An aspartate on a loop of a bacterial acid phosphatase marks this site, where both chains of an antibody Fv reach it with positively charged side chains. All structures and binding outcomes here are computed, not measured.

The target: MSVPRLIVFDLDFTLWDCGGVWCDCLCPPFRVQEQRIEDATGRLVRLYDDVHAILKHCDDQVISIALASRTEQPGWARELLTHLEITERFAYAEIYPSSKLRHFAALQQASGIAYEDMLFFDDEMRNIDEVGGLGVTSVFVREGLTAELFHASLNRFAEHRRCDPA

The starting design: VH: QVQLVQSGAEVVKPGASVKVSCKASGYNIAVYRLHWVRQAPGQGLEWIGSIIPGFDYTNYAQKFQGRATLTVDTSISTAYMELSRLRSDDTAVYYCTRKKYGNDYYLGVWGKGTTVTVSS VL: DIVMTQTPLSLSVTPGQPASISCKSSQSLLQSYANDLFSWYLQKPGQSPQSLIYKASNRVSGVPDRFSGSGSGTDFTLKISRVEAEDVGVYYCGQKDGARFTFGSGTKVEIK

Binder residues are marked HC (heavy chain) or LC (light chain) and numbered sequentially along each chain. The aspartate, target Asp49, forms salt bridges with HC Lys99 and LC Lys96, and its backbone hydrogen-bonds to HC Arg33. Nearby, HC Phe55 and HC Tyr57 lie against the target's helices.

Round 1 tries HC Tyr32Trp + LC Lys96Arg. The tyrosine rests on target Glu148 and hydrogen-bonds to it, while the lysine pairs with target Asp49. Swap these in and the binder ends up far weaker in prediction. No reliable pose emerges, so contacts cannot explain the loss, and neither edit can be blamed alone.

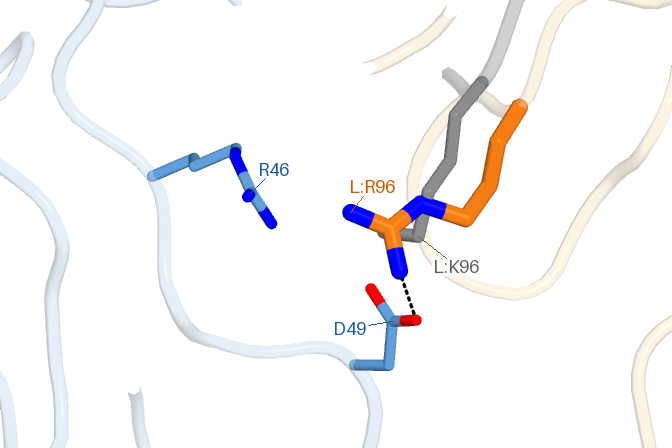
LC Lys96Arg beside target Arg46 and Asp49, with the old side chain gray, the new one orange and target residues blue. Dashes in these pictures mark polar contacts in a single prediction; a bond that most other predictions lack is treated as absent in the text.

Round 2 makes HC Ile52Val in CDR-H2, where the isoleucine sits against target Asp50 and Ala147. Edited this way, the binder is expected to bind much less strongly. Its placement is again uncertain, but the missing methyl group may be needed for a close fit.

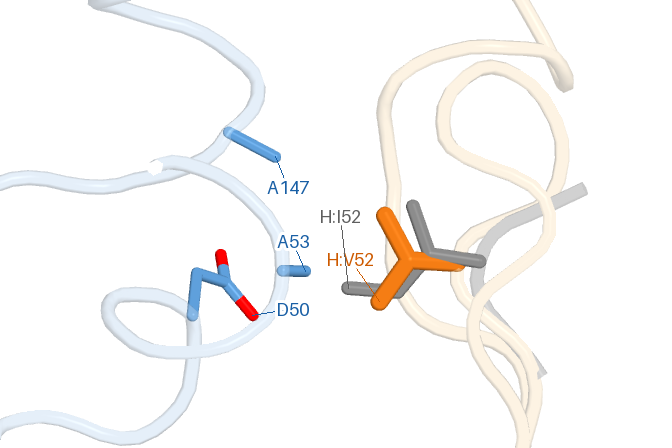
HC Ile52Val with target Asp50, Ala53 and Ala147.

Round 3 applies HC Tyr32Phe in CDR-H1, removing the hydroxyl from the ring that meets target Glu148. Affinity is estimated to be higher, and this becomes the working design. The ring keeps its contact, and a backbone hydrogen bond forms between HC Val31 and target Glu148. Giving up the side-chain bond may let the loop settle better.

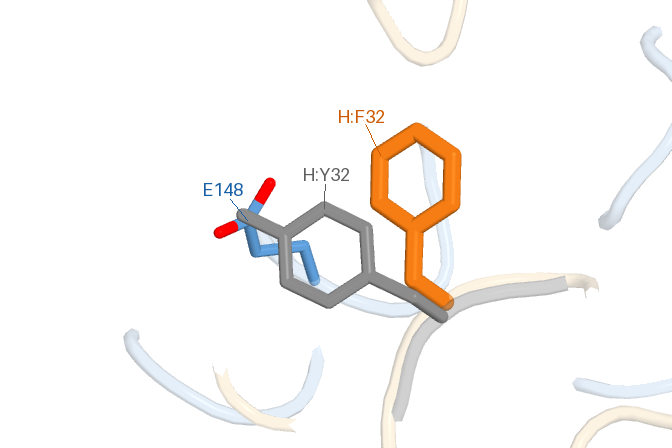
HC Tyr32Phe against target Glu148.

Round 4 assesses LC Gly98Asn in CDR-L3, where the glycine grazes target Asp49. Predicted binding is stronger than the working design's, and the edit is kept. The asparagine only brushes target Leu47 and Asp49, but LC Ala99 now rests on that aspartate, suggesting an effect on loop shape.

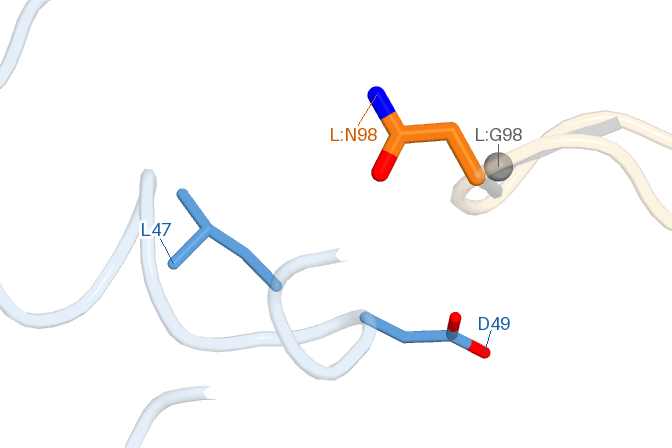
LC Gly98Asn near target Leu47 and Asp49.

Round 5 tries LC Tyr33Phe in CDR-L1, at a ring that just reaches target Leu44. As far as predicted binding goes, the edit is neutral, and it is left out. The phenylalanine lies on target Asp17 and Gly19, and LC Asp97 pairs with target Arg36, with no evident net benefit.

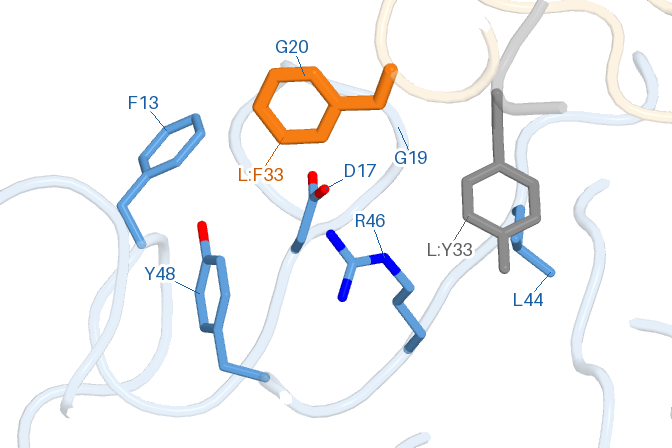
LC Tyr33Phe among target Asp17, Gly19, Leu44 and Arg46.

Round 6 makes LC Leu29Ile, at a leucine in faint contact with target Arg36. Modelled in the complex, the variant seems no different as a binder and is set aside. The isoleucine holds no lasting contact, while LC Gln27 gains a hydrogen bond to that arginine. There was probably little to lose.

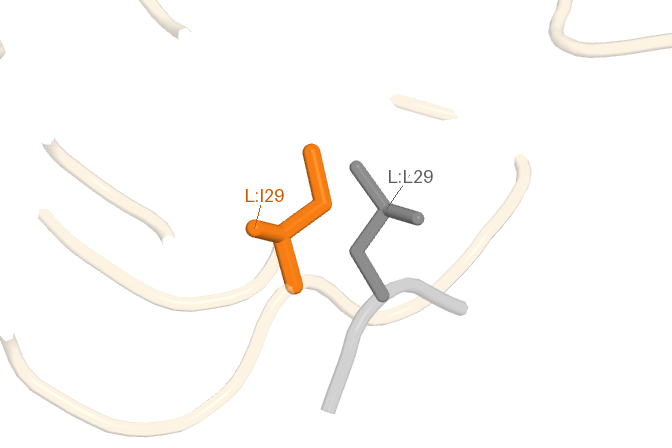
LC Leu29Ile, with the old binder laid onto the new pose and no target residue close enough to draw.

Round 7 brings LC Ala99Lys to the alanine resting on target Asp49. With lysine swapped in, the predicted result is a weaker binder, so alanine stays. Despite its complementary charge, the lysine finds no stable partner, and HC Tyr57 loses contact with target Lys56. The spot seems to suit a small side chain.

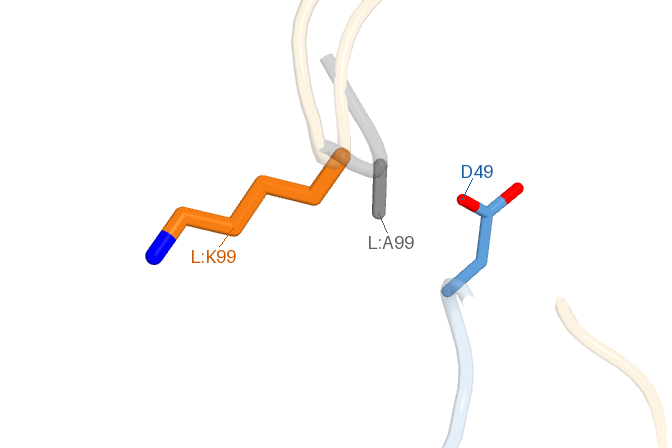
LC Ala99Lys beside target Asp49.

Round 8 tests HC Asn103Gln in CDR-H3, lengthening an amide that hydrogen-bonds to the backbone of target Arg142. The edited binder is expected to bind about as strongly, and asparagine is retained. The bond disappears, HC Lys99 switches from target Asp49 to Glu148, and HC Asp104 comes against the like-charged target Asp49. These shifts may roughly cancel.

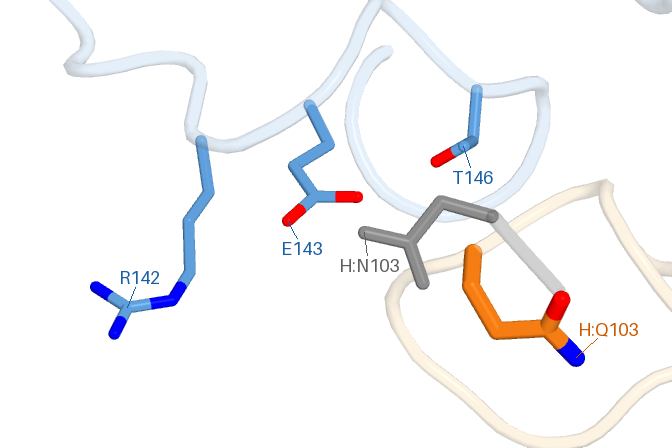
HC Asn103Gln with target Arg142, Glu143 and Thr146.

Round 9 combines LC Leu30Gly + LC Asn35Lys. The leucine leans on target Glu38 and Gly42, while the asparagine has no regular target partner. Estimated affinity rises above the working design's, and both edits carry forward. The glycine scarcely reaches those residues and the lysine stays unengaged, but LC Asp97 gains a salt bridge to target Arg36. The benefit may be indirect and cannot be assigned to either edit.

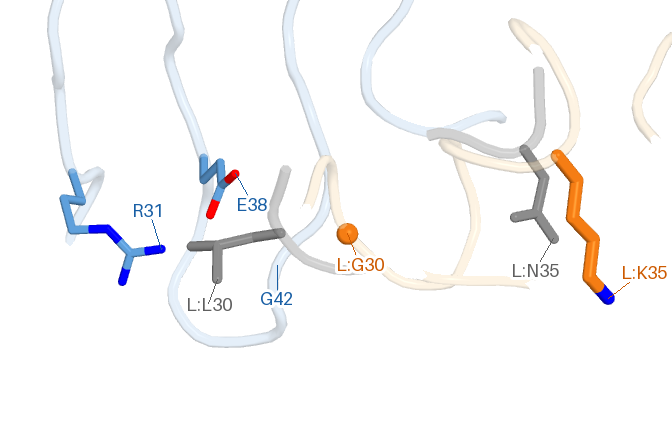
LC Leu30Gly + LC Asn35Lys with target Arg31, Glu38 and Gly42.

Round 10 examines HC Lys99Pro, replacing the CDR-H3 partner of target Asp49. Computed binding is weaker than the working design's, and the edit is dropped. Proline makes no persistent contact, though LC Tyr33 now meets target Arg46. The lost salt bridge is the likely cause, perhaps compounded by a stiffer backbone.

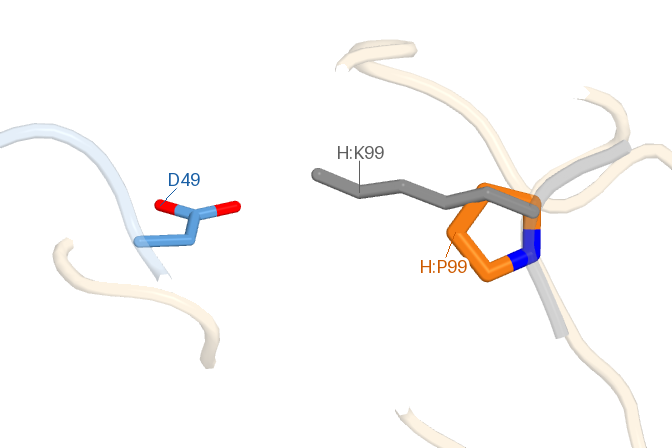
HC Lys99Pro beside target Asp49.

Round 11 pairs LC Ser32Tyr + LC Asp36Leu. The serine skims target Gly19 and Arg43, and the aspartate sits near the like charge of target Asp17. For predicted binding the pair is beneficial, and it joins the working design. The new tyrosine covers target Asp17, Gly19 and Gly20 and hydrogen-bonds to the aspartate, which the leucine only grazes. LC Tyr33 and LC Ser28 also gain hydrogen bonds, although the salt bridge to target Arg36 goes. Fuller coverage and less charge repulsion could both contribute.

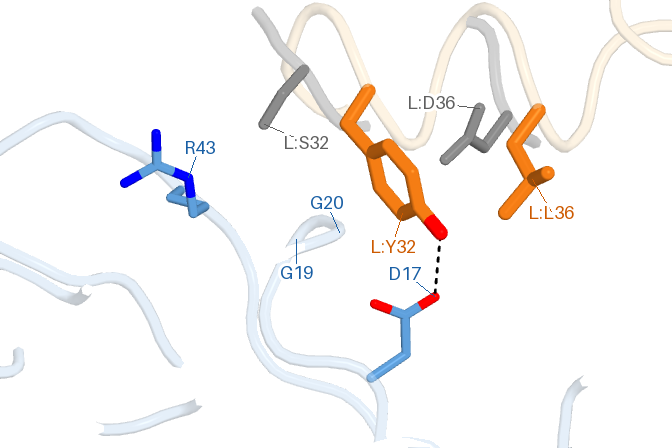
LC Ser32Tyr + LC Asp36Leu with target Asp17, Gly19, Gly20 and Arg43.

Round 12 tries HC Arg33Thr + LC Tyr32Trp. The arginine bonds to the backbone of target Asp49 and pairs with target Asp50, while the tyrosine covers the target's Asp17 loop. In the modelled complex this looks a far weaker binder, and both edits are discarded. Tryptophan preserves the tyrosine's contacts, but threonine hardly reaches target Asp50, and HC Ile52 and LC Ala99 lose packing. That points to the arginine's removal, though it is not tested alone.

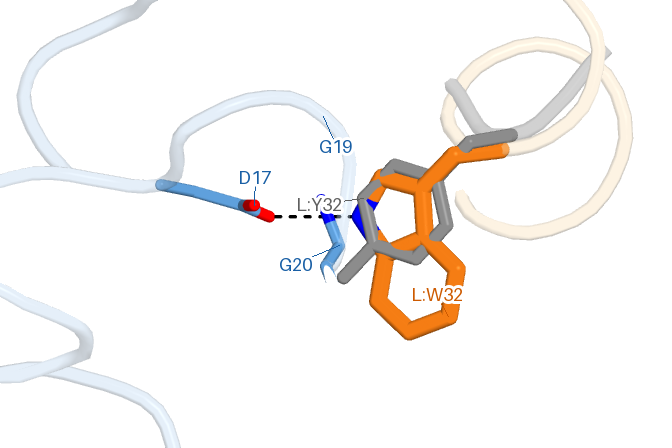
LC Tyr32Trp against target Asp17, Gly19 and Gly20.

Round 13 makes HC Tyr101Ser + LC Tyr33Phe. The HC tyrosine has no consistent target contact; the LC one touches target Asp17, Leu44 and Arg46 and bonds to the aspartate's backbone. Swap both in and predicted binding ends up much like that of the working design, which stands. Phenylalanine keeps the packing and adds target Gly19, so the hydrogen bond appears dispensable.

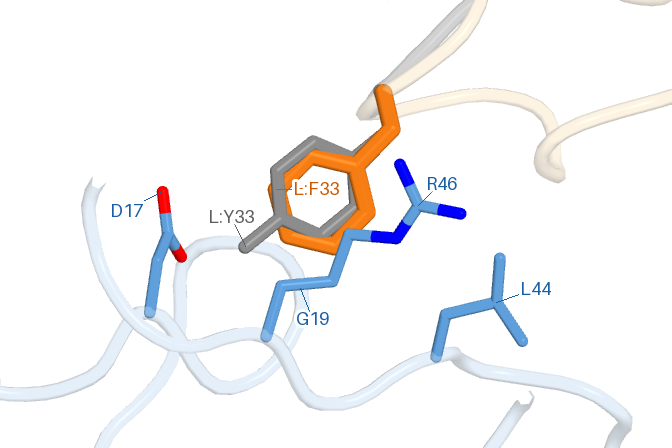
LC Tyr33Phe with target Asp17, Gly19, Leu44 and Arg46.

Round 14 applies HC Ile52Trp + LC Lys96His to the isoleucine on target Asp50 and Ala147 and the lysine paired with target Asp49. So edited, the binder is predicted to bind far less strongly, and neither edit is kept. Tryptophan takes over target Ala53 and Ile54 from HC Phe55, histidine trades the salt bridge for a hydrogen bond, and the HC Val31 backbone bond is lost. Crowding, lost charge or both may be responsible.

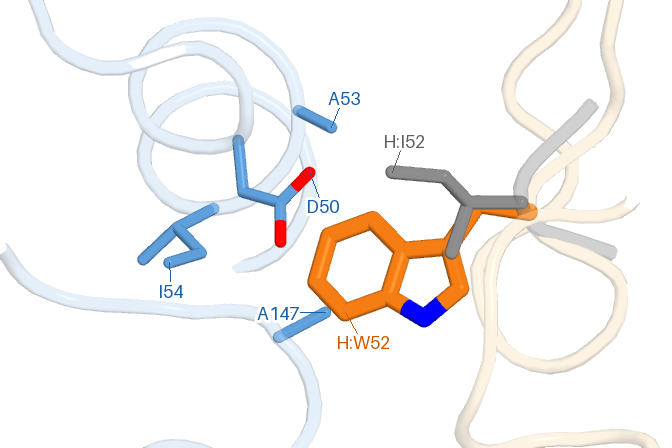
HC Ile52Trp among target Asp50, Ala53, Ile54 and Ala147.

Round 15 tests LC Tyr32His + LC Tyr33Leu, replacing two rings that hydrogen-bond to target Asp17. Affinity is estimated to be close to the working design's, and the tyrosines stay. Histidine keeps its predecessor's contacts and adds a bond to the backbone of target Gly20, while leucine still meets target Leu44 and Arg46. Similar coverage probably explains the tolerance.

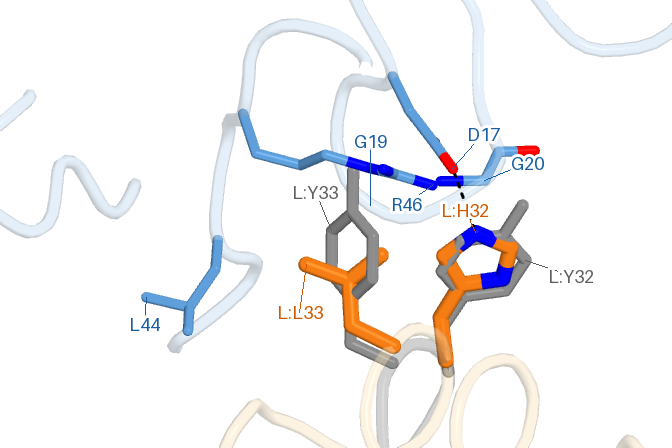
LC Tyr32His + LC Tyr33Leu with target Asp17, Gly19, Gly20, Leu44 and Arg46.

The best design is the one from round 11, predicted to bind far better than the start. It carries HC Tyr32Phe + LC Leu30Gly + LC Ser32Tyr + LC Asn35Lys + LC Asp36Leu + LC Gly98Asn.

Its sequence: VH: QVQLVQSGAEVVKPGASVKVSCKASGYNIAVFRLHWVRQAPGQGLEWIGSIIPGFDYTNYAQKFQGRATLTVDTSISTAYMELSRLRSDDTAVYYCTRKKYGNDYYLGVWGKGTTVTVSS VL: DIVMTQTPLSLSVTPGQPASISCKSSQSLGQYYAKLLFSWYLQKPGQSPQSLIYKASNRVSGVPDRFSGSGSGTDFTLKISRVEAEDVGVYYCGQKDNARFTFGSGTKVEIK

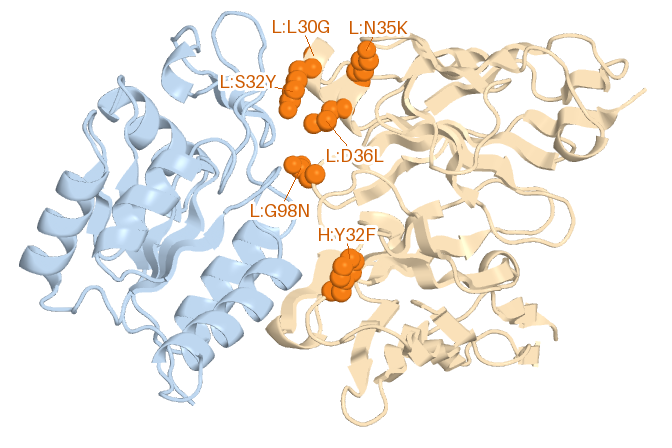
The final complex, with the target pale blue, the binder pale orange and side chains that differ from the start as orange spheres.

The predictions favor positive charge around target Asp49 and Asp50, supplied by HC Arg33, HC Lys99 and LC Lys96, though only HC Lys99 is tested alone. Against the helices, they favor isoleucine at HC 52 and phenylalanine at HC 32, alongside the unedited rings of HC Phe55 and HC Tyr57. In CDR-L3, they prefer asparagine at LC 98 and a small residue at LC 99.

Near target Asp17, they favor a hydrogen-bonding ring at LC 32 together with an uncharged LC 36, while LC 33 appears to accept tyrosine, phenylalanine or leucine. They argue against shrinking HC 52 or putting lysine at LC 99 and, less certainly, against tryptophan at HC 32 or HC 52. Predicted binding falls with every variant that replaces a charged partner of target Asp49 or Asp50.